Designing a minibinder against a Chloroflexota metallophosphoesterase

How can a small helical protein grip a surface made largely of loops, where oily side chains lie among charged ones? This site on a Chloroflexota metallophosphoesterase offers prolines, tryptophans and aliphatic residues to cover, but a binder must cover them without leaving nearby charges and backbone groups short of partners.

Target sequence: MSPTTGEGSAGGRPPSGVSRRRFLSWVLGAGLALGAAASATAGYALVLEPGWLQVKRVPVVLPGLPPALDGLSIAHLTDLHWGRYTGLREIRAAVDAANALEPDLVVLTGDYVLGSAAYAEPCGAELAALRAPLGVYAVAGNHDYWTDITTVGGALAAAGLPLMRNEARRLEVAGSVLWLAGLDDVYEGHDDLESALAPVPPGEPVLLLVHEPDFAVRAALAPWSILLQLSGHSHGGQVCLPFVGPPILPWLGRIYPAGLQAVAGASLQVYTNRGVGVTSPPVRLNCRPEVALLTLQAAG

Starting binder sequence: MRFLLRLADFFFRKAQQNEGDYLFYFPLAVAVYFLAYLLFGPTREEYIEDVLESFDDYDRFSDRELEEFFRR

Co-folded model of the target and the binder:
């Protein structure tokens, strides 16, 4: 930055605002203040927010929901990522928070481990404490495959939480039917929507569990009545900047990165949960970890 | 454009899989995402089409079904 620019003025000294020394002092002071703010923000994102669990209550208005299913509550946990950064404290807190909501149904949408499938055993042991009258249902995520799906699936099955793998369950609630379908991991190409929904009669409502939220664009083209997809995967981006949003999103987590969104041109909605744990880098900024309670509502 | 996004996804995946190495791979992913955005700004439609093309049954969708997604 040039400290002086107005030279050669006839008959006088050049115009100036502040002295060179005062200007440099202000520049240095502003730089130090910005550096301190950036450091504090980084510290907060690394140390505080990843452990600051949020319980989100999400009303979901579903055109096509049978009136008898109005008020059905679903606790949604995802992306636990038991590993180097996330463990007993965070996952137990999420389980306790989910049980305190007294949900009708609990769903787990994958990524139970980070870095090693050996973490599946302690993770499954904590998840075994989840309770709901309609049951607890689970699907795999891409990190479960990246480590060892056989080990992860075995540990969860031993905990009473066998993974749904391209299959559907018929739930009967207050005399009405709701199908719960669970897809295998889309990222690694193990999904098979047609096989999962083969037993579902036309017109009967489907709740779809799939780890990757952007699968919703494919789900919306299917000839079944899929009302709601529940997903994780993106972690909401882990960092969400003001006015910009999450600058980095993974493959299959970019269209529906967080929250409840409608699929354009379809009646399908997708809820993308920000997850409980973190991956590398282990930071969260304006993207708190989440346990969601979804309350389904008939449109009237 | 798809190449730059896939390259960024590769570095991002490496950061997630190599926890100790994320200091190397994550900045690379950020740089490539920024470059892709600065140069070409990926459209939502281009990404949706890439996602749909990744499914084995993509060629069964009618042009009308696909056009309805892209009108949004």
């Amino acid at each position: 930055m040039s400290p002086t620019t107005g030279e050669g003025s006839a008959g006088g000294r050049p115009p100036s605002g502040v002295s060179r020394r005062r200007f440099l002092s202000w520049v240095l002071g502003a730089g130090l203040a910005l550096g301190a703010a950036a450091s504090a923000t980084a510290g907060y994102a690394l140390v505080l927010e990843p452990g600051w669990l949020q319980v989100k209550r999400v009303p979901v208005v579903l055109p096509g929901l049978p009136p008898a299913l109005d008020g059905l509550s679903i606790a949604h946990l995802t992306d636990l990522h038991w590993g180097r950064y996330t463990g007993l404290r965070e996952i137990r807190a999420a389980v306790d928070a989910a049980n305190a909501l007294e949900p009708d149904l609990v769903v787990l949408t994958g990524d139970y481990v980070l870095g090693s499938a050996a973490y599946a055993e302690p993770c499954g042991a904590e998840l075994a404490a989840l309770r709901a009258p309609l049951g607890v249902y689970a699907v795999a995520g891409n990190h479960d495959y990246w480590t060892d799906i056989t080990t992860v699936g075995g540990a969860l099955a031993a905990a009473g939480l066998p993974l749904m793998r391209n299959e559907a369950r018929r739930l009967e609630v207050a005399g009405s039917v709701l199908w719960l379908a669970g897809l295998d991991d889309v990222y690694e190409g193990h999904d098979d929507l047609e096989s999962a929904l083969a037993p579902v009669p036309p017109g009967e409502p489907v709740l779809l569990l799939v780890h990757e939220p952007d699968f919703a664009v494919r789900a919306a083209l299917a000839p079944w009545s899929i009302l709601l997809q529940l997903s994780g995967h993106s972690h909401g981006g882990q960092v969400c900047l003001p006015f910009v949003g999450p600058p980095i999103l993974p493959w299959l987590g970019r269209i529906y990165p967080a929250g409840l969104q409608a699929v354009a041109g379809a009646s399908l909605q997708v809820y993308t949960n920000r997850g409980v744990g973190v991956t590398s880098p282990p930071v969260r900024l304006n993207c708190r970890p989440e346990v969601a309670l979804l309350t389904l509502q008939a449109a009237g | 454009m798809r190449f730059l996004l896939r390259l960024a996804d590769f570095f991002f995946r490496k950061a997630q899989q190599n926890e100790g190495d994320y200091l190397f791979y994550f900045p690379l992913a950020v740089a490539v995402y920024f470059l892709a955005y600065l140069l070409f700004g990926p459209t939502r439609e281009e990404y949706i089409e890439d996602v749909l093309e990744s499914f084995d049954d993509y060629d069964r969708f009618s042009d009308r079904e696909l056009e309805e997604f892209f009108r949004r």

All structures and binding changes here are computational predictions, unconfirmed by measurement. Mutations always refer to the binder, and each variant is made from the running best, initially the starting design.

What does R13S/Q17F/F55L do? R13 and Q17 sit in helix 1 and F55 in helix 3, with no assignable contacts because the starting design cannot be placed reliably on the target. Affinity is expected to stay about the same. The placement remains uncertain, and the starting design is kept.

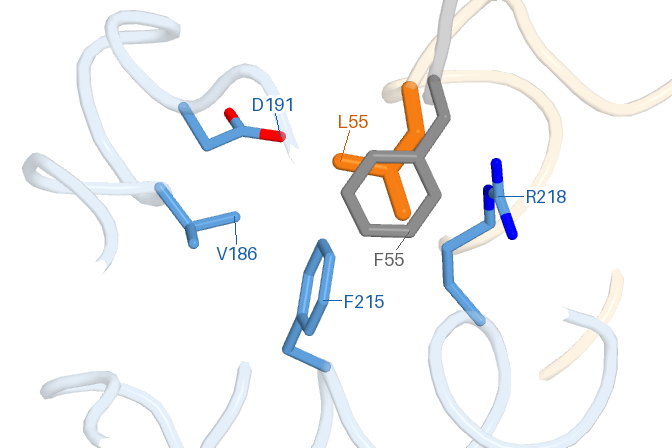
F55L is shown with the old side chain in gray, the new one in orange, and target residues V186, D191, F215 and R218 in blue. The close-ups each come from a single predicted structure, whose polar contacts are dashed; some don't hold up in repeat predictions, and the text doesn't count them.

How does Q16R/L52V fare? It adds a charge to helix 1 and shortens a side chain in helix 3, again at positions with no known partners. The pair is expected to reduce affinity and is dropped. Without a dependable pose, there are no contacts to explain why.

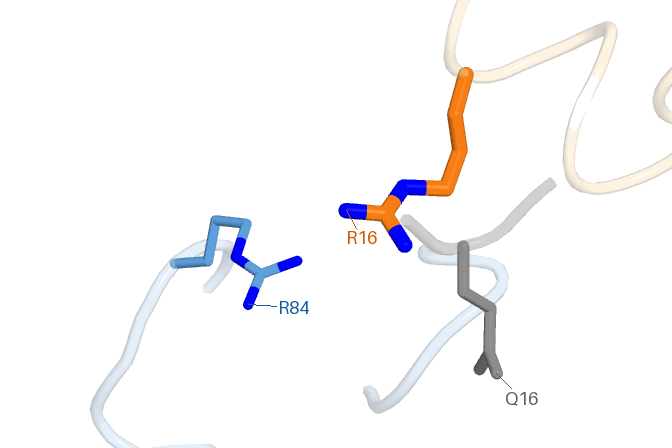
Q16R is shown near target R84, with the old binder laid onto the new pose.

What about A15S/V30A? Neither A15 in helix 1 nor V30 in helix 2 has established contacts. This variant is expected to enhance affinity and becomes the running best. The binder now has a defined pose, with S15 grazing target S280 and A30 grazing target I248. Such light contacts explain little, and neither mutation can be credited alone.

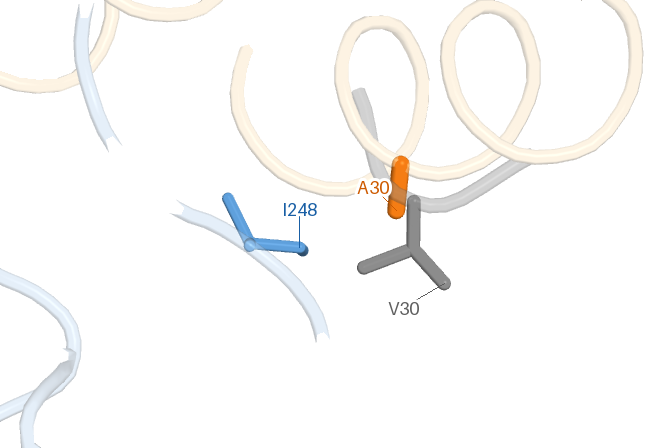
V30A is shown beside target I248.

What happens when helix 2 takes F26W/F34Q? F26 rests against target I248 and P281, while F34 has no lasting contact. Enhanced affinity is expected, and both mutations are carried forward. W26 keeps the old partners and adds target P247, whose backbone forms a hydrogen bond with Q34. Binder Y22, A30 and Y33 gain packing against target P282, I248 and P247 respectively, although Y33 loses a hydrogen bond to target R254. A broader ring and a polar amide plausibly suit loops that expose both proline rings and backbone.

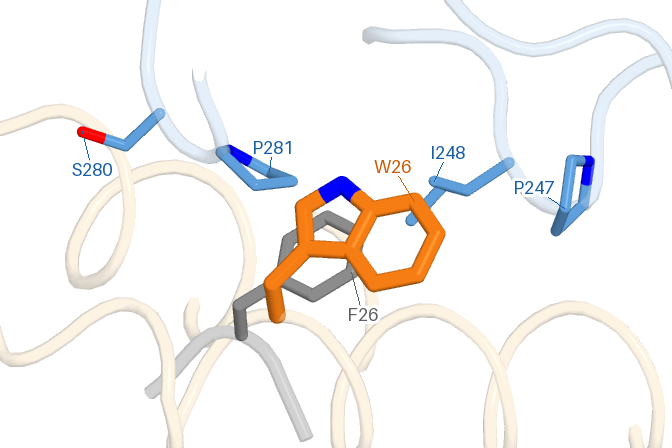
F26W is shown among target P247, I248, S280 and P281.

Where does Q34V/F61L/E65I lead? Q34 makes that backbone hydrogen bond; in helix 4, F61 lies against target R218 and L221, and E65 has no steady partner. The combination is expected to reduce affinity greatly. L61 retains its contacts and I65 reaches target L221, but V34 cannot make the side-chain hydrogen bond. Despite new contacts from binder D9 and Q16, packing by F12, Y22 and W26 is partly lost. A loosened hold on the proline-rich loops may be the cause.

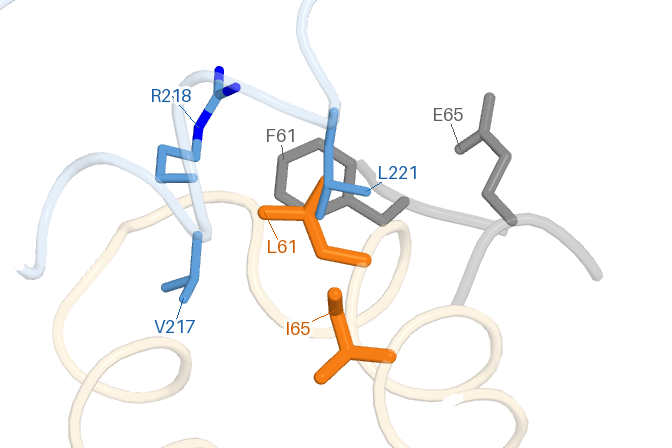
F61L and E65I are shown with target V217, R218 and L221.

How do the larger side chains of A8I/L66F behave? A8 in helix 1 only brushes target I248, as L66 in helix 4 does target L221. A large reduction in affinity is expected, and the binder no longer has a reliable placement. The added bulk may disturb how its helices pack, though either mutation could be responsible.

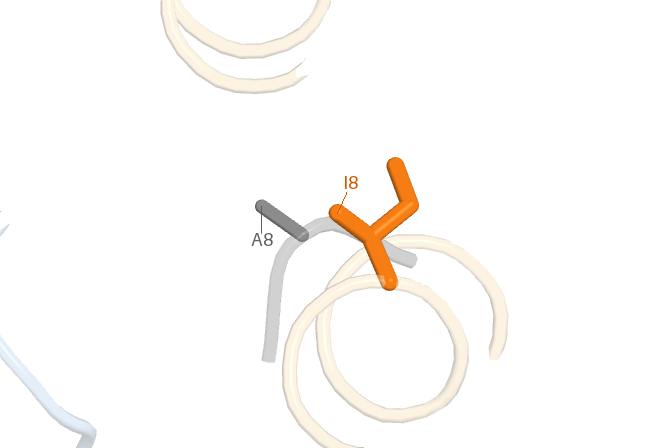
A8I is shown with no target residue close enough to draw.

What follows from Q34S/Y47E/L66F? Q34 bonds to the backbone of target P247, and L66 skims target L221. Y47 in helix 3 nestles against target W251, R254 and I255, with hydrogen bonds to target D214 and the L252 backbone. These mutations are expected to reduce affinity sharply, and no trustworthy pose remains. Glutamate may be repelled by target D214 and serine may be too short for the backbone bond, but L66F, shared with the previous variant, is also suspect.

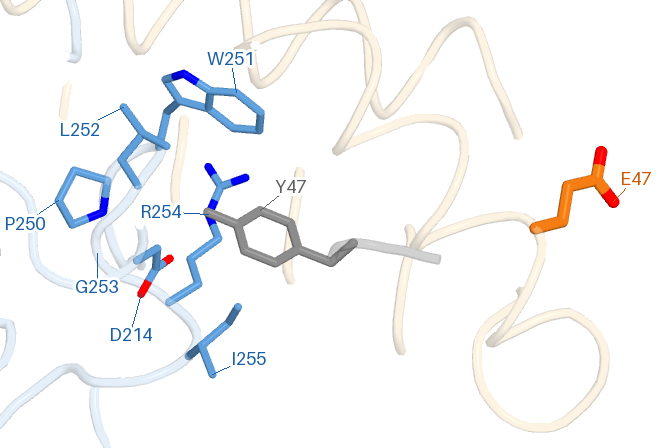
Y47E is shown near target D214, W251, L252, R254 and I255, with the variant laid onto the earlier design's pose.

What does Y33W do alone? Y33 in helix 2 lies across target P247, I248 and R254. The swap is expected to reduce affinity. W33 keeps the latter two partners but loses P247, and binder A30 loses its packing against target I248. The larger ring probably fits this stretch of loop less closely.

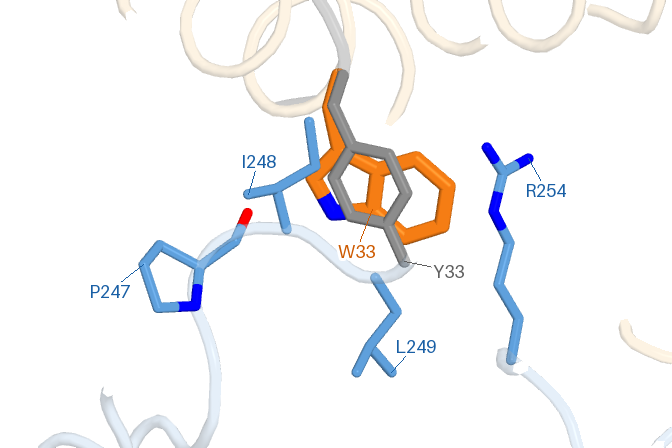
Y33W is shown with target P247, I248, L249 and R254.

How does A8M/R13K compare? In helix 1, A8 scarcely reaches target I248, while R13 leans on target W146 and forms a salt bridge with target E188. Affinity is expected to fall steeply. K13 preserves both interactions and M8 now packs against target I248, but binder A30 loses that same partner and Y33 loses its packing on target R254. Crowding at position 8 would fit both variants that enlarge it, although neither isolates the effect.

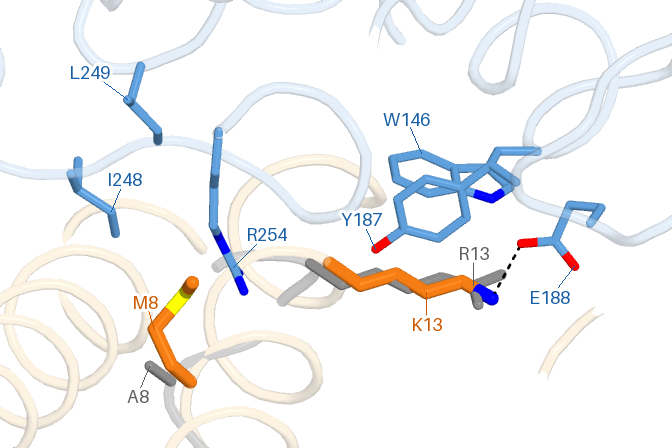
R13K and A8M are shown with target W146, Y187, E188, I248, L249 and R254.

What comes of A29I/Y33V/F55W? In helix 2, A29 lightly touches target I248 and Y33 covers target P247, I248 and R254; F55 in helix 3 sits against target V186, F215 and R218. The set is expected to reduce affinity severely. With the pose now uncertain, one can only infer that resizing side chains at two contact patches spoils the fit.

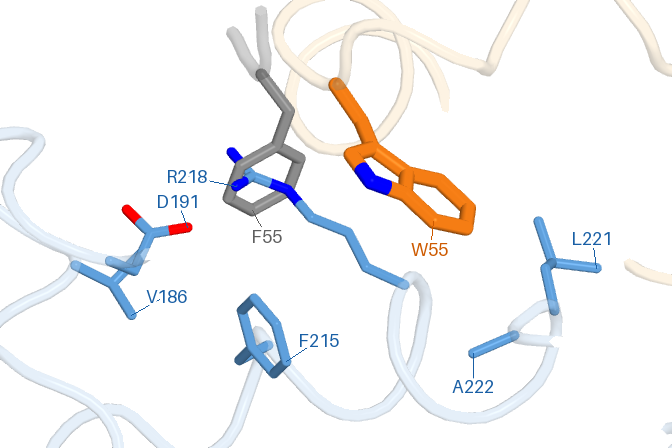
F55W is shown among target V186, D191, F215, R218, L221 and A222.

What if A30V restores the original valine? A30 in helix 2 now contacts target P247 and I248. The reversal is expected to enhance affinity and joins the running best. V30 packs against target I248, and binder Q16 gains contact with target H143. Valine probably fills the space beside the isoleucine better. The earlier gain from A15S/V30A may therefore have come from S15, or the preference at position 30 may depend on its changed neighbors.

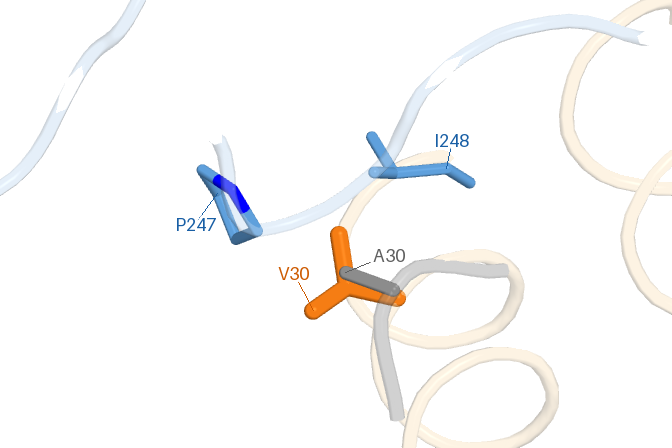
A30V is shown beside target P247 and I248.

How does helix 3 respond to I48K/L52H/S54N? I48 contacts target V217 and I255, L52 contacts target V217, R218 and L221, and S54 grazes target W251. Reduced affinity is expected. None of the new side chains holds a steady contact, and the pose shifts. Binder Y47 loses both hydrogen bonds and its packing on target W251, which binder D9 now touches. The likely cost is putting polar groups against a hydrophobic patch.

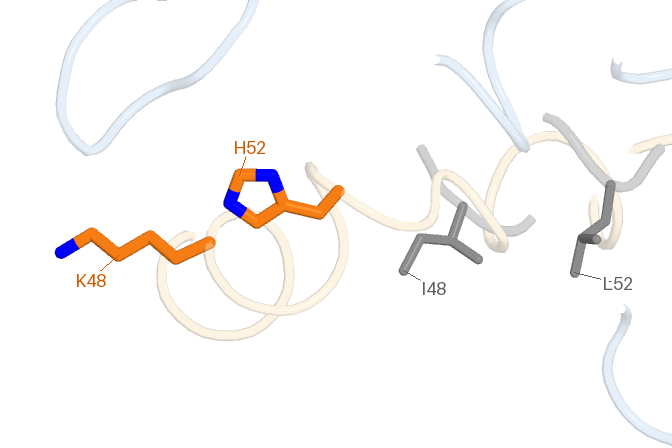
L52H and I48K are shown with the old binder laid onto the new pose and no target residue near enough to draw.

What is the effect of F12Y/Q17I/G41R? In helix 1, F12 rests on target I248 and P250, while Q17, like the loop residue G41, has no regular partner. This variant is expected to enhance affinity and takes over as the running best. Y12 keeps the ring's contacts, I17 settles against target W146, and R41 remains unengaged. Binder F69 also reaches target V263, while Q16 leaves target H143. Covering the tryptophan with isoleucine is a plausible contribution, but it is not tested separately.

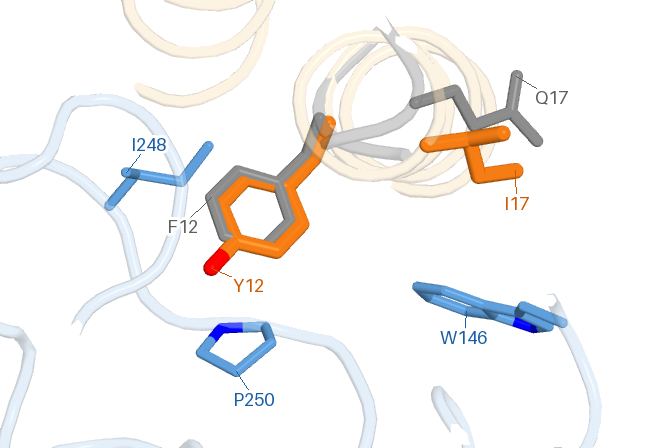
F12Y and Q17I are shown with target W146, I248 and P250.

Does F70L matter? F70 in helix 4 makes no sustained contact with the target. Affinity is expected to be essentially unchanged, so the mutation is not kept. L70 is equally unengaged, which probably explains the indifference, even though binder Y47 and F69 gain packing on target D214 and A220 respectively.

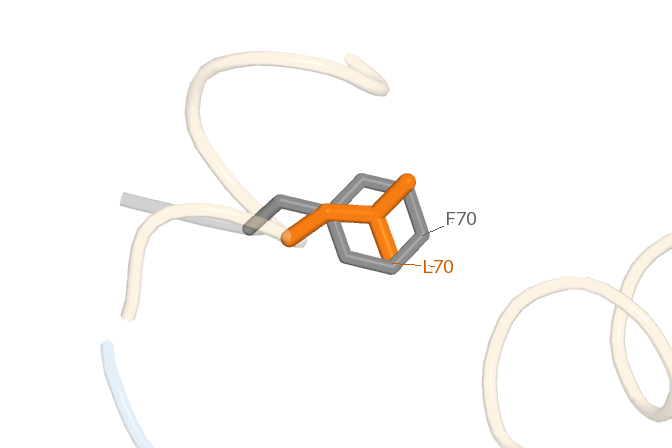
F70L is shown with no target residue within drawing distance.

What does Y47L/D59N/R60V bring? Y47 hydrogen-bonds to target D214 and the L252 backbone and contacts target W251, R254 and I255. D59, in a loop, has no steady partner, and R60 in helix 4 pairs with target E194 but lies near the like-charged target R218. The three together are expected to enhance affinity and are carried forward. L47 touches only target I255, while N59 and V60 make no lasting contacts. Binder R44 gains a hydrogen bond to the backbone of target I255, V51 packs against that residue, and D9 meets target W251. Closer seating of helix 3 and relief of charge repulsion may outweigh the lost bonds.

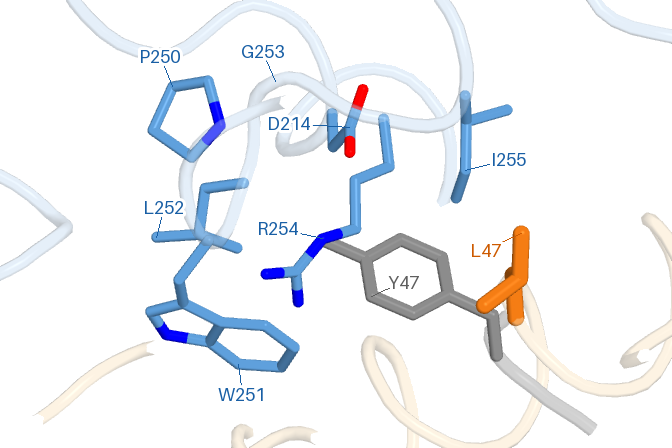
Y47L is shown near target D214, W251, L252, R254 and I255.

What results from shortening an amide with Q16N? Q16 in helix 1 hydrogen-bonds to target T279 and the backbone of target S280. The mutation is expected to reduce affinity. N16 keeps the first bond and touches target H143, but the backbone bond disappears, and binder D50 and V51 lose their packing on target W251. Glutamine's extra methylene probably supplies the reach for both bonds.

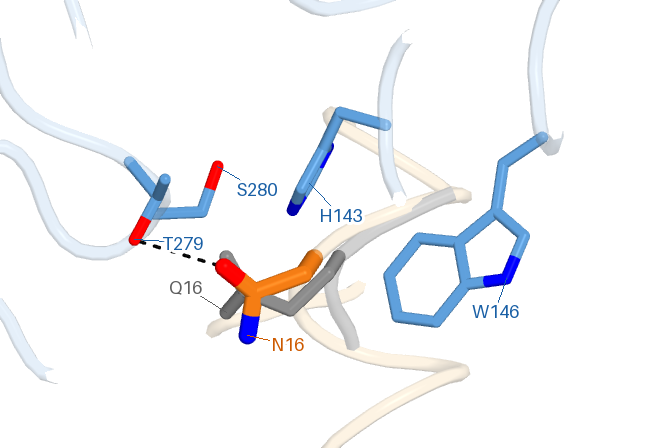
Q16N is shown with target H143, W146, T279 and S280.

The best design overall carries F12Y/A15S/Q17I/F26W/F34Q/G41R/Y47L/D59N/R60V. It has a confidently modelled interface, and together these mutations are expected to enhance affinity greatly over the start.

Final binder sequence: MRFLLRLADFFYRKSQINEGDYLFYWPLAVAVYQLAYLLFRPTREELIEDVLESFDDYNVFSDRELEEFFRR

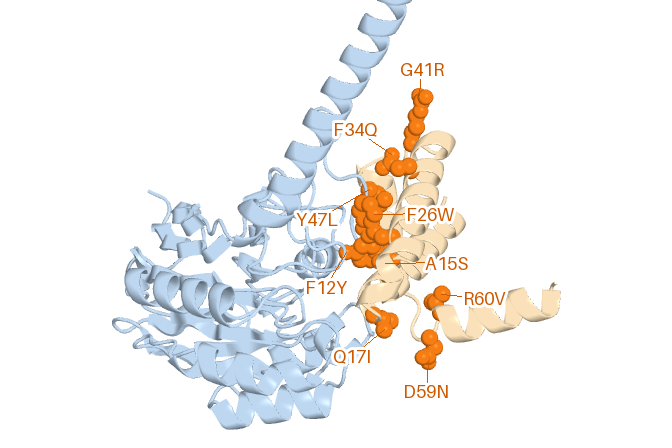
The final complex is shown with the target in pale blue, the binder in pale orange, and side chains that differ from the start as orange spheres.

What, then, does this target want? The predictions favor aromatic binder residues Y12, Y22, W26 and Y33, helped by V30, over the target loops around P247, I248 and P281. They favor hydrophobic L47, I48, V51, L52 and F55 along helix 3, facing the target surface around F215, V217 and I255, with binder I17 covering target W146. The preferred polar residues have specific partners: binder glutamines 16 and 34 and R44 reach the target backbone, while binder D9, R13 and E19 pair with target R254, E188 and R84 respectively.

Single mutations argue against tryptophan at binder position 33, asparagine at 16 and, in the later background, alanine at 30. Less certainly, because the mutations come in groups, the predictions discourage extra bulk at 8 and 66, polar residues at 48 and 52, glutamate at 47, and giving up the glutamine at 34.